# Side-chain swaps in a minibinder against a Bacillota N-acetyltransferase domain

The target is an N-acetyltransferase domain-containing protein from Bacillota.

Target sequence: MEIKQIAAKDTQDIRHRVLRPEQPESNAIYKNDDLEGTFHLGAFEKDILVGVASFYPEKSAIIMAPAQYRIRGVAAERGMRLKGVGSALLAAGEAEIWKQDVEIIWCNARIVAVGFYEKHGYRKVGKSFVIPGIGEHYLMTKVNPVES

Starting binder sequence: GEEEGEGSEEEERKKRKRLTKLAFQMNLIYLEKMKGSKVDFTEEEFAELYKKVAENAKDYSKEDLIEMEAFLKSNDGELQ

The predicted pose of the binder on its target:
């Protein structure tokens, strides 16, 4: 399995099919997909794209840190979820982010993904909340391991 | 005629103002949890923090505001 940077447009099919199958394809285009500092990663198995993740220099309104990245669109093909695709994408994205003076990475994690993020050192913030039409989430954060 | 777009923008502006105040209060709580200790701010530091929170809110999409609102409503007890 190989992790490469990919274009925003290359994330959209997997995002749509895995994360928002009941919504229009246009809802797999995220705000800030083309923002300076945003990057997208693809996981490839035998040259086939099998997973995606996106990383944005975007601040949460409730997190004080001046330099933050947001994770969105972490998705793997159904048959690839137990092969560490998400973990590889997350590790590669974090490594790229921590090269900068970024203090916190955050996401709004779907409830089914909380265990995945906790395994990778993310922590819940506050109580779960329901996003209408999408479901129950937790705000989750990981602080830069190179001291506060 | 009617100014439906103007009425919609006024409603959104009021929503952003309410969310900004709640987000500011949540930022104070979050910061204390992240630091592991009390955070002692001067009045000037509070004003600057509020300004930063308000500036962040200006750039949020409608989707972002829905997510913020859902989070802040679930955690409102921390602000009361």
């Amino acid at each position: 399995m190989e992790i490469k940077q990919i274009a925003a447009k290359d994330t959209q099919d997997i995002r749509h099919r895995v994360l928002r199958p009941e919504q229009p394809e246009s809802n797999a285009i995220y705000k800030n997909d083309d923002l300076e500092g945003t990057f997208h990663l693809g996981a490839f198995e035998k040259d086939i794209l099998v997973g995606v993740a996106s990383f944005y220099p975007e601040k949460s309104a409730i997190i004080m840190a001046p330099a933050q990245y947001r994770i969105r669109g972490v998705a793997a093909e159904r048959g690839m979820r137990l092969k560490g695709v998400g973990s590889a994408l997350l590790a590669a994205g974090e490594a790229e982010i921590w090269k900068q003076d970024v203090e916190i990475i955050w996401c709004n994690a779907r409830i089914v993904a909380v265990g995945f993020y906790e395994k990778h050192g993310y922590r819940k913030v506050g109580k779960s909340f329901v996003i209408p039409g999408i479901g129950e989430h937790y705000l989750m954060t990981k602080v830069n391991p190179v001291e506060s | 005629g009617e100014e439906e777009g103007e009425g919609s923008e006024e409603e959104e502006r009021k929503k952003r103002k309410r969310l900004t105040k709640l987000a500011f209060q949540m930022n104070l709580i979050y910061l204390e949890k992240m630091k592991g200790s009390k955070v002692d701010f001067t009045e000037e530091e509070f004003a600057e923090l509020y300004k930063k929170v308000a500036e962040n809110a200006k750039d949020y999409s409608k989707e972002d505001l829905i997510e913020m609102e859902a989070f802040l409503k679930s955690n409102d007890g921390e602000l009361q």

All structures and binding outcomes described here are computed predictions, not measurements.

## Helices 1 and 3 against the target

Round 1 applies Met26Ala/Ser74Ala to the starting binder. Against the target, the pair makes for a far better predicted binder and becomes the baseline, the design on which further swaps are made. Binder Ala26 keeps methionine's contact with target Ile62, while Ala74 stays against target Phe129 but loses serine's hydrogen bond to the target Ser128 backbone.

Nearby, binder Tyr30 gains target Ile62 and binder Lys33 gains target Val125 and Gly126, although binder Asn27 loses its backbone bonds to target Ile62 and Ile63. Smaller side chains may let the helices settle differently, but neither swap can be credited alone.

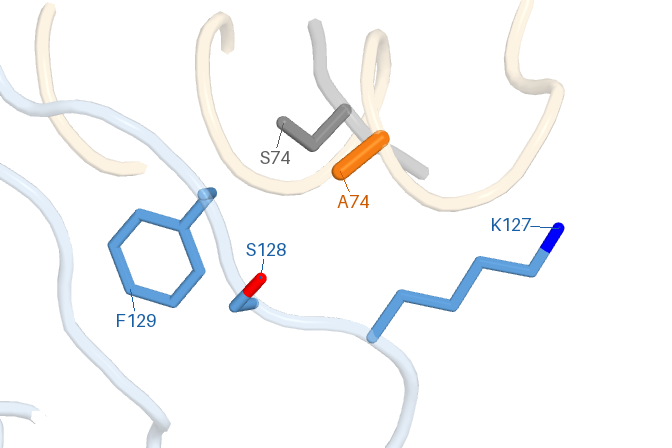
Ser74Ala beside target Lys127, Ser128 and Phe129, with the old side chain gray, the new one orange and target residues blue. In every panel, a dashed line is a polar contact in that particular model; the description keeps to bonds found in a majority of the models.

Round 2 puts Asn27Leu/Ala74Tyr on the binder; predicted affinity falls far below the baseline, and no reliable pose emerges. Leucine cannot reproduce the side-chain hydrogen bond from binder Asn27 to the target Ala61 backbone, and tyrosine may be too bulky for alanine's place beside target Phe129.

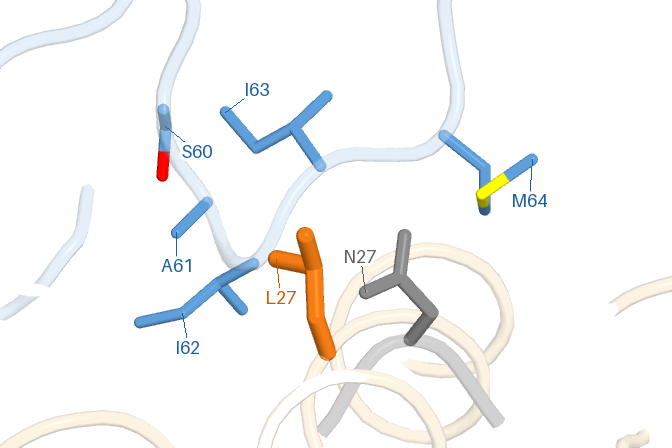
Asn27Leu, laid onto the earlier design's pose, beside target Ser60 through Met64.

Should Lys33His/Tyr60Asn be made, as in round 3, recognition of the target is expected to deteriorate sharply. Binder His33 keeps target Val125 and trades Gly126 for a hydrogen bond to the target Lys124 backbone. In the binder's loop, Asn60 only grazes target Ala61, where tyrosine rested. The lost packing may outweigh the new bond, and the baseline stands.

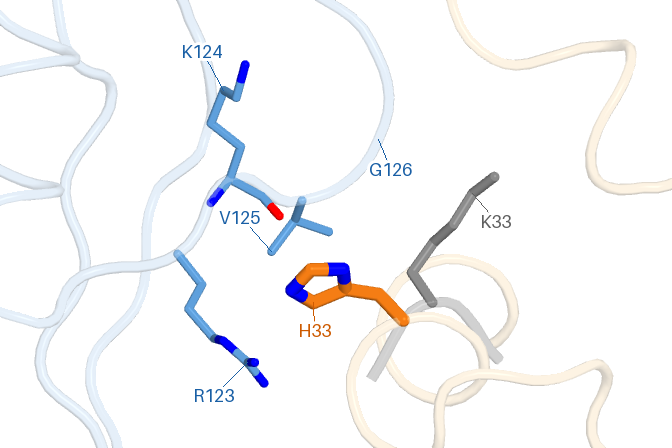
Lys33His beside target Arg123, Lys124, Val125 and Gly126.

## Helix 3 and target Phe129

Round 4 tests Leu31Tyr/Ile66Thr/Glu67Val/Met68Leu. Modelled in complex with the target, this variant is seemingly a stronger binder, and all four swaps join the baseline. Binder Val67 gives up glutamate's hydrogen bond to target Asn108 and lies against target Phe129. Binder Leu68 settles onto target Ala61, which methionine only brushed.

Binder Thr66 loosens the contact with target Pro132, and position 31 has no steady partner before or after. Better nonpolar packing at 67 and 68 is a plausible explanation, though no swap is isolated.

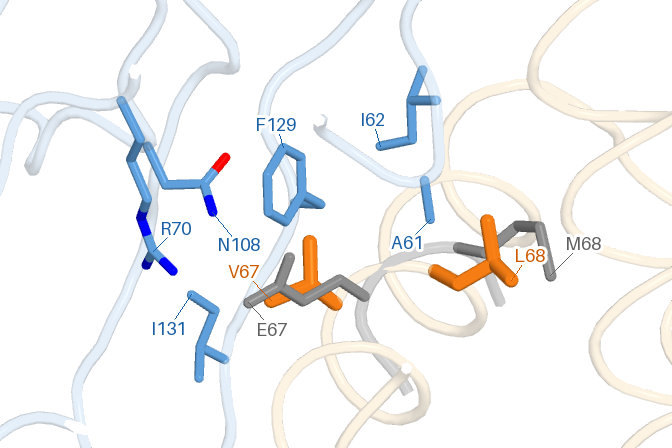
Glu67Val/Met68Leu among target Ala61, Ile62, Arg70, Asn108, Phe129 and Ile131.

In round 5, Leu28Ala/Asp59Thr/Asp64Glu/Phe71Gly makes the predicted interaction much weaker relative to the baseline. The binder cannot be placed with confidence. Of the replaced residues, only Phe71 has steady contacts, with target Ile62 and Phe129. Glycine removes that bridging ring and tends to destabilize helices, making it the leading suspect.

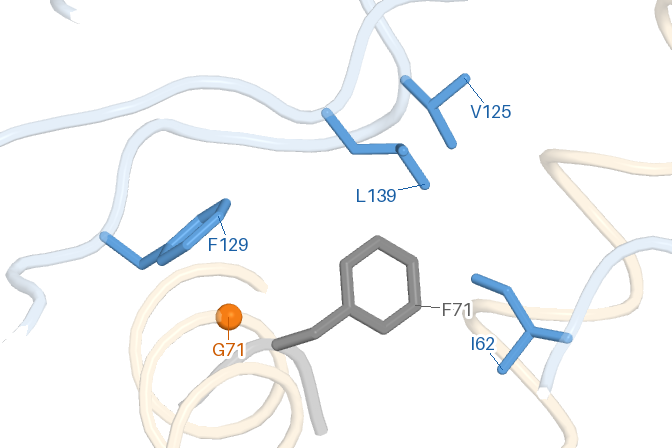
Phe71Gly facing target Ile62, Val125, Phe129 and Leu139.

Round 6 brings Asn27Ser/Lys33Ala/Asn56Lys/Val67Glu. Probably, by the prediction, this leaves the binder holding the target far less tightly. The pose is uncertain, so only the old contacts offer clues. Serine may be too short to bond to the target Ala61 backbone, alanine lacks lysine's reach toward target Val125 and Gly126, and glutamate replaces a nonpolar partner of target Phe129.

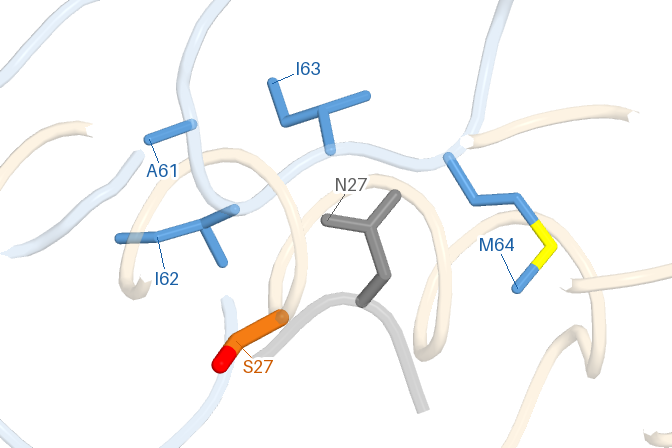
Asn27Ser, superposed on the earlier design's pose, beside target Ala61 through Met64.

Against the target, round 7's Lys35Leu/Asn56Met/Tyr60Met/Val67Glu makes for a far worse predicted binder. Yet binder Glu67 forms a salt bridge with target Arg70, hydrogen-bonds to Asn108 and touches Ile131, while binder Met56 spreads over target Lys59 to Ala61. Against this, valine's contact with target Phe129 disappears, and binder Met60 hardly reaches target Ala61. Polar groups must shed water to pair up, so their bonds may not repay lost packing.

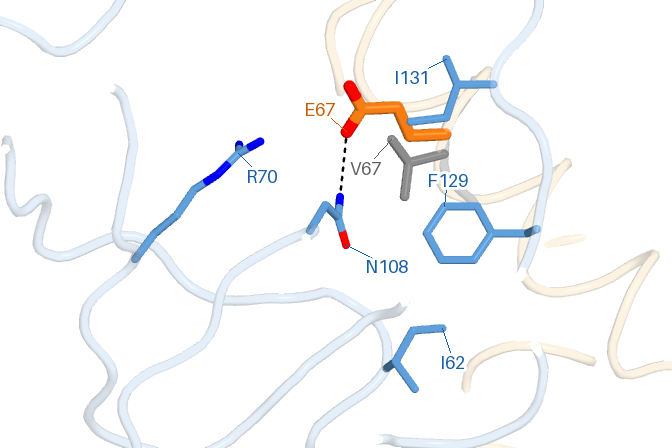
Val67Glu among target Ile62, Arg70, Asn108, Phe129 and Ile131.

## The nonpolar surface around target Ile62 and Phe129

Round 8 places Ala26Val/Ala70Val on the binder; computed affinity drops steeply from the baseline. Binder Val26 loses alanine's contact with target Ile62, whereas Val70 still meets target Phe129. A larger nonpolar side chain does not guarantee more contact. Valine branches close to the backbone and suits helices less well than alanine, which could disturb the fit at either site.

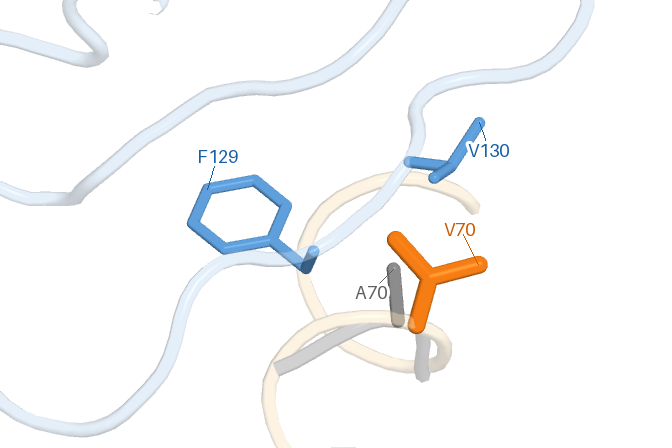
Ala70Val beside target Phe129 and Val130.

Should round 9's Tyr30Gln/Leu49Lys be made, predicted recognition will deteriorate greatly. Binder Tyr30 spans target Ile62, Ile63 and Val125, but glutamine retains only Val125. Binder Lys49 still touches target Met64, though it brings a charge to a nonpolar contact. Binder Lys33 and Met34 also lose target Gly126 and Arg123 respectively, suggesting that helix 1 sits less snugly.

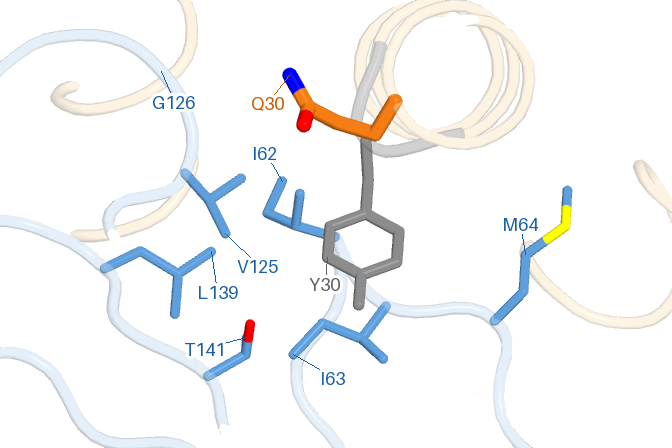
Tyr30Gln with target residues including Ile62, Ile63 and Val125.

The Asp64Tyr/Ala70Asn/Ala74Asp/Asn75Glu variant of round 10, modelled with the target, is seemingly a much weaker binder. It finds no dependable pose. In the baseline, binder Ala70 and Ala74 lie against target Phe129, and binder Asn75 bonds to the target Lys127 backbone. Polar replacements probably suit the ring poorly, and charged glutamate cannot donate a side-chain hydrogen bond as asparagine can.

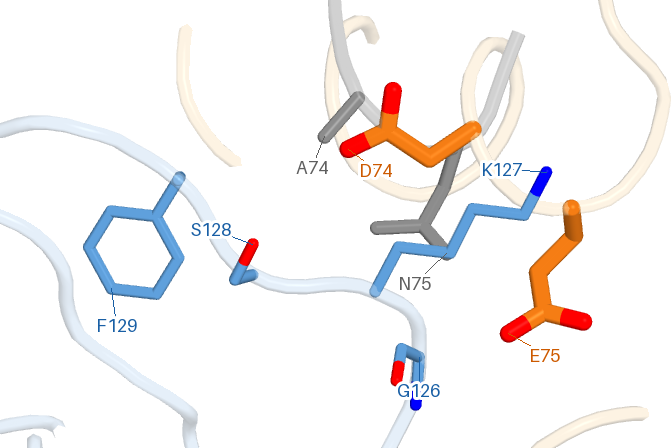
Ala74Asp/Asn75Glu alongside target Gly126 through Phe129.

Relative to the baseline, round 11's Phe41Trp/Asn56Asp/Thr66Val/Phe71Tyr makes the computed interaction far weaker. The arrangement of the complex is unresolved. Binder positions 41, 56 and 66 have at most glancing contacts beforehand, so suspicion falls on the hydroxyl added at 71, near nonpolar target Ile62 and Phe129. An effect on the binder's own fold is also possible.

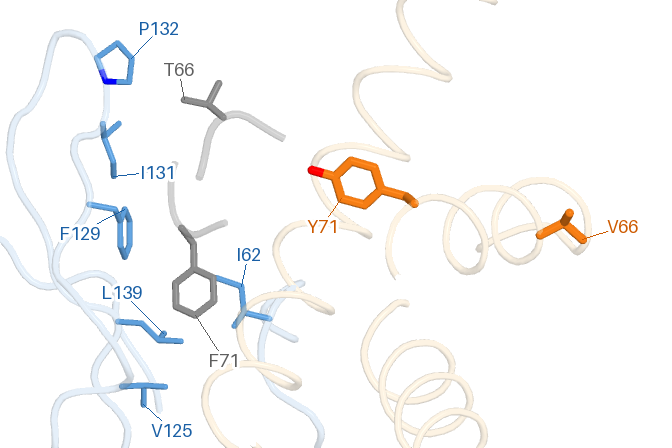
Thr66Val/Phe71Tyr, laid onto the earlier design's pose, near target Ile62, Phe129, Ile131 and Pro132.

Round 12 tries Asn27Ala/Tyr31Ala/Val67Glu/Phe71Trp, which probably leaves the binder attached much less tightly, as modelled. Binder Trp71 keeps target Ile62 and Phe129 and adds packing and a backbone hydrogen bond at Val125. Binder Glu67 again exchanges target Phe129 for Arg70 and Asn108, while Ala27 loses the bond to target Ala61. The added contacts evidently do not rescue this combination, and tryptophan's own effect remains unknown.

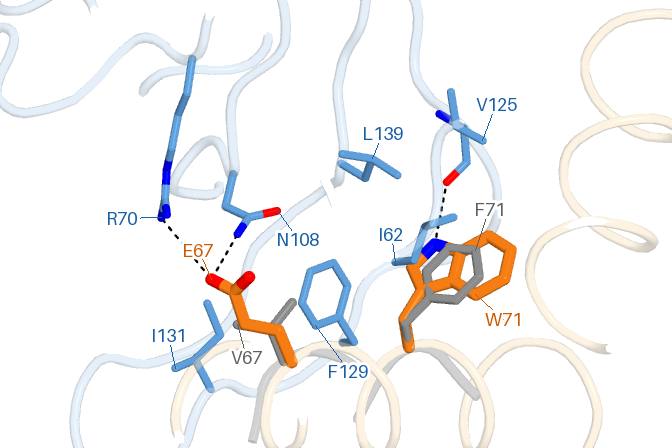
Val67Glu/Phe71Trp with target residues including Ile62, Arg70, Asn108, Val125 and Phe129.

Against the target, Tyr30Lys/Asp64Ser/Ala70Pro/Phe71Met makes for a much worse predicted binder in round 13. No trustworthy pose results. The binder gives up both aromatic rings that rest on target Ile62. Proline, which lacks a backbone amide hydrogen, may also distort helix 3 just where it meets target Phe129.

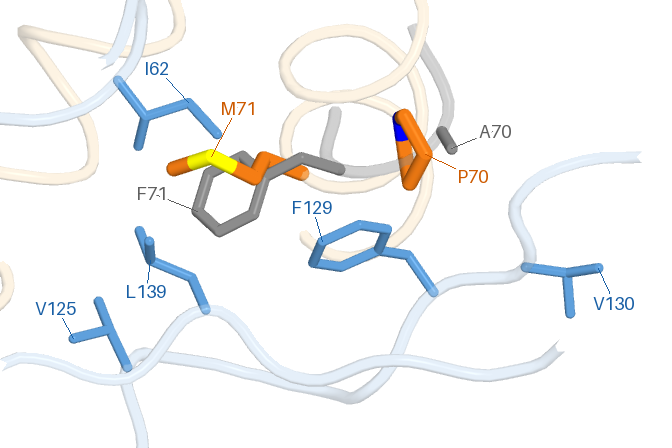
Ala70Pro/Phe71Met, superposed on the earlier design's pose, near target Ile62, Phe129 and Val130.

## Helix 1 and the target loop from Ala61 to Met64

Round 14 introduces Ala26Ser/Tyr30Phe/Tyr31His/Tyr60Gln; predicted affinity is greatly reduced from the baseline. Binder Phe30 keeps target Val125 but loses Ile62 and Ile63. Binder Ser26 only skims target Ile62, and Gln60 only skims target Lys59 and Ala61. New contacts, including binder His31 with target Met64 and binder Asp64 with target Arg70, apparently cannot offset the weakened packing.

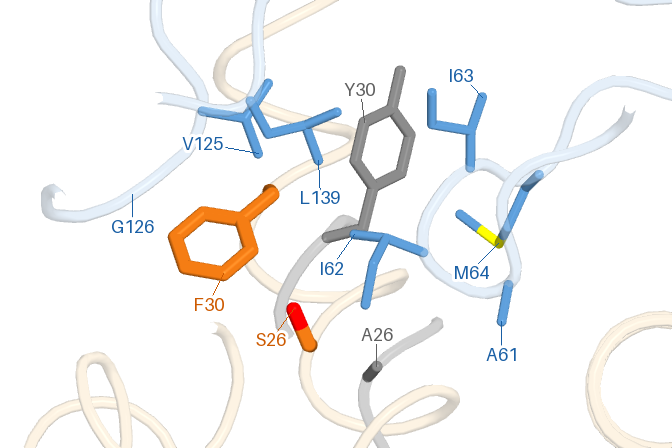
Ala26Ser/Tyr30Phe near target Ala61 through Met64 and Val125.

Should Tyr30Asn/Leu49Met/Leu68Met/Asn75Ile be made, as in round 15, recognition is predicted to deteriorate severely. The binder's placement is unclear. Asparagine probably cannot cover tyrosine's patch of target Ile62, Ile63 and Val125, and isoleucine's side chain cannot hydrogen-bond to target Lys127. The methionines remain nonpolar but are more flexible than the leucines that meet target Met64 and Ala61.

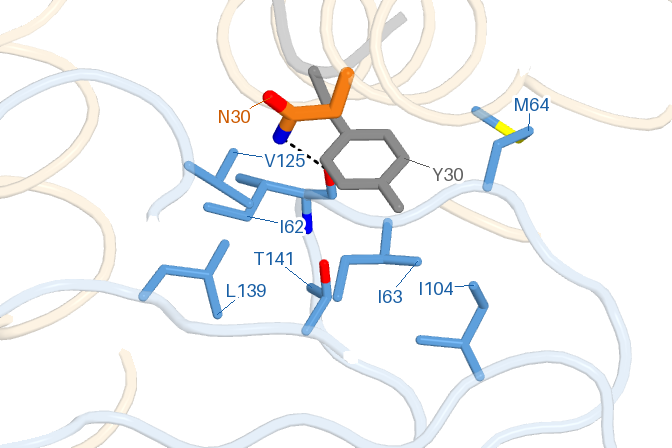
Tyr30Asn with target residues including Ile62, Ile63, Ile104 and Val125.

Modelled in complex with the target, round 16's Asn27Ala/Tyr31Leu/Met34Asn/Asp59Asn variant appears a far weaker binder. Binder Ala27 still touches target Met64 but loses the bond to the Ala61 backbone, and binder Asn34 lacks methionine's contact with target Arg123. Binder positions 31 and 59 have no steady partners either way, so 27 and 34 are the likelier causes.

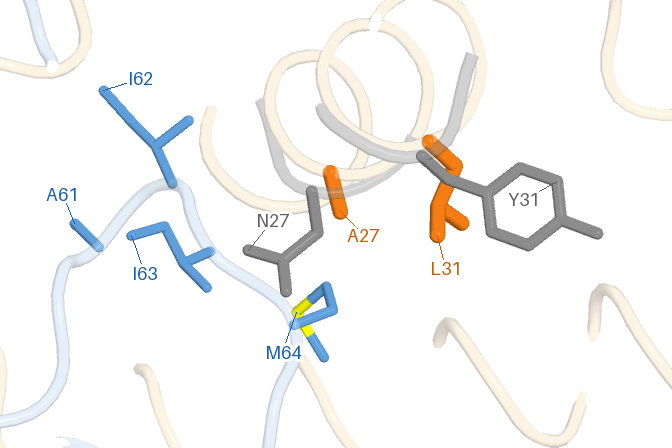
Asn27Ala/Tyr31Leu beside target Ala61, Ile62, Ile63 and Met64.

Relative to the baseline, Asn27Ala/Tyr31Ala makes the predicted interaction much weaker in round 17. Binder position 27 now loses both target Ala61 and Met64, while binder Ala26 and Met34 part from target Ile62 and Arg123 respectively. Because binder Tyr31 has no steady target contact, Asn27 plausibly helps hold the helix in place, although an indirect role for Tyr31 cannot be excluded.

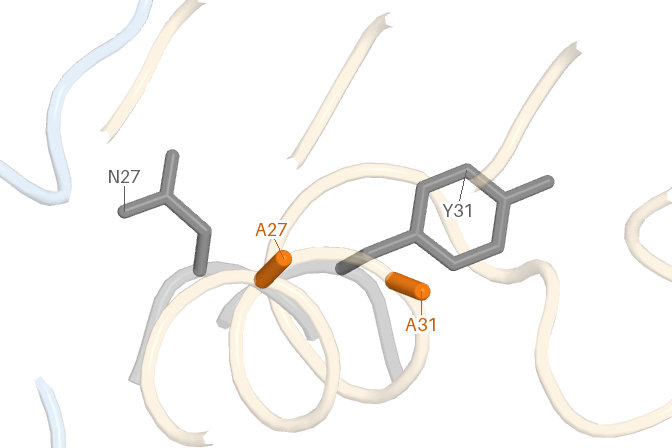
Asn27Ala/Tyr31Ala, with the old binder laid onto the new pose and no target residue close enough to draw.

## The flanks at target Ala61, Arg123 and Phe129

Round 18's Tyr60Asp/Ala74Gln probably leaves the binder gripping the target far less tightly, according to the prediction. No convincing pose is found. Aspartate substitutes a short, charged group for the ring against target Ala61, while glutamine puts a longer, polar chain where alanine meets target Phe129. Either could spoil a nonpolar contact.

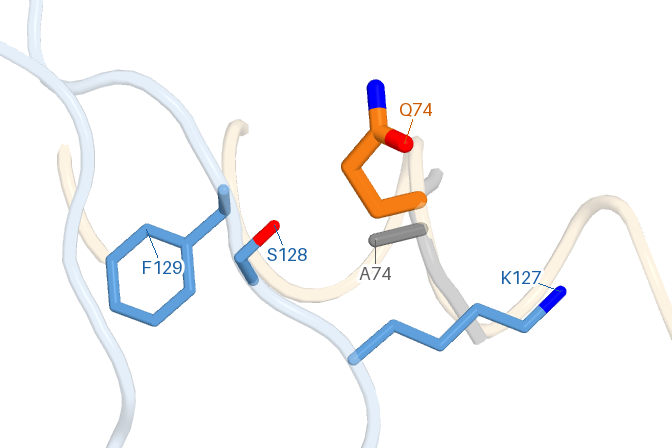
Ala74Gln beside target Lys127, Ser128 and Phe129.

Against the target, round 19's Met34Tyr/Leu68Tyr makes for a far worse computed binder. Its pose is too uncertain to interpret. Binder Met34 and Leu68 fit against target Arg123 and Ala61 respectively, and broad, rigid rings may not fit the same spaces.

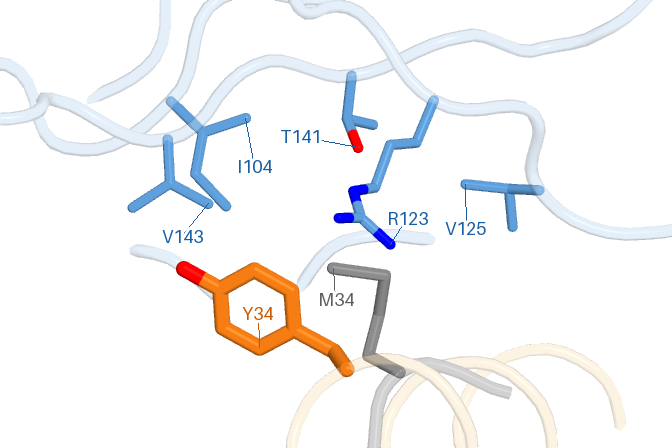
Met34Tyr among target Ile104, Arg123, Val125, Thr141 and Val143.

## The interface as a whole

The best predicted design is that of round 4, combining Met26Ala/Ser74Ala with Leu31Tyr/Ile66Thr/Glu67Val/Met68Leu. No other swap is carried forward, and it is predicted to bind far better than the start, in a confidently modelled pose.

Final binder sequence: GEEEGEGSEEEERKKRKRLTKLAFQANLIYYEKMKGSKVDFTEEEFAELYKKVAENAKDYSKEDLTVLEAFLKANDGELQ

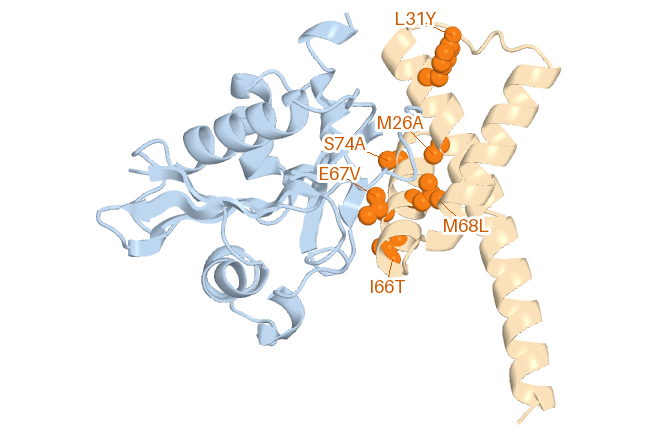
The whole final complex, with the target pale blue, the binder pale orange and side chains that differ from the start as orange spheres.

The predictions favor a binder that covers the target's nonpolar surface, although swaps always come in groups, so each position's preference is an inference. Binder Tyr30 and Phe71 supply rings that link target Ile62 to Val125 and Phe129. Small alanines suit binder positions 26, 70 and 74, and aliphatic side chains suit 49, 67 and 68. Binder Lys33, Met34 and Tyr60 extend the packing.

The favored polar contacts come from binder Asn27 and Asn75, which bond to the target backbone at Ala61 and Lys127. Binder Glu63 pairs with target Arg70 but is never varied. The predictions argue against removing the central rings or the backbone-binding asparagines, putting larger or polar groups at the alanine sites, and trading binder Val67's packing against target Phe129 for a salt bridge.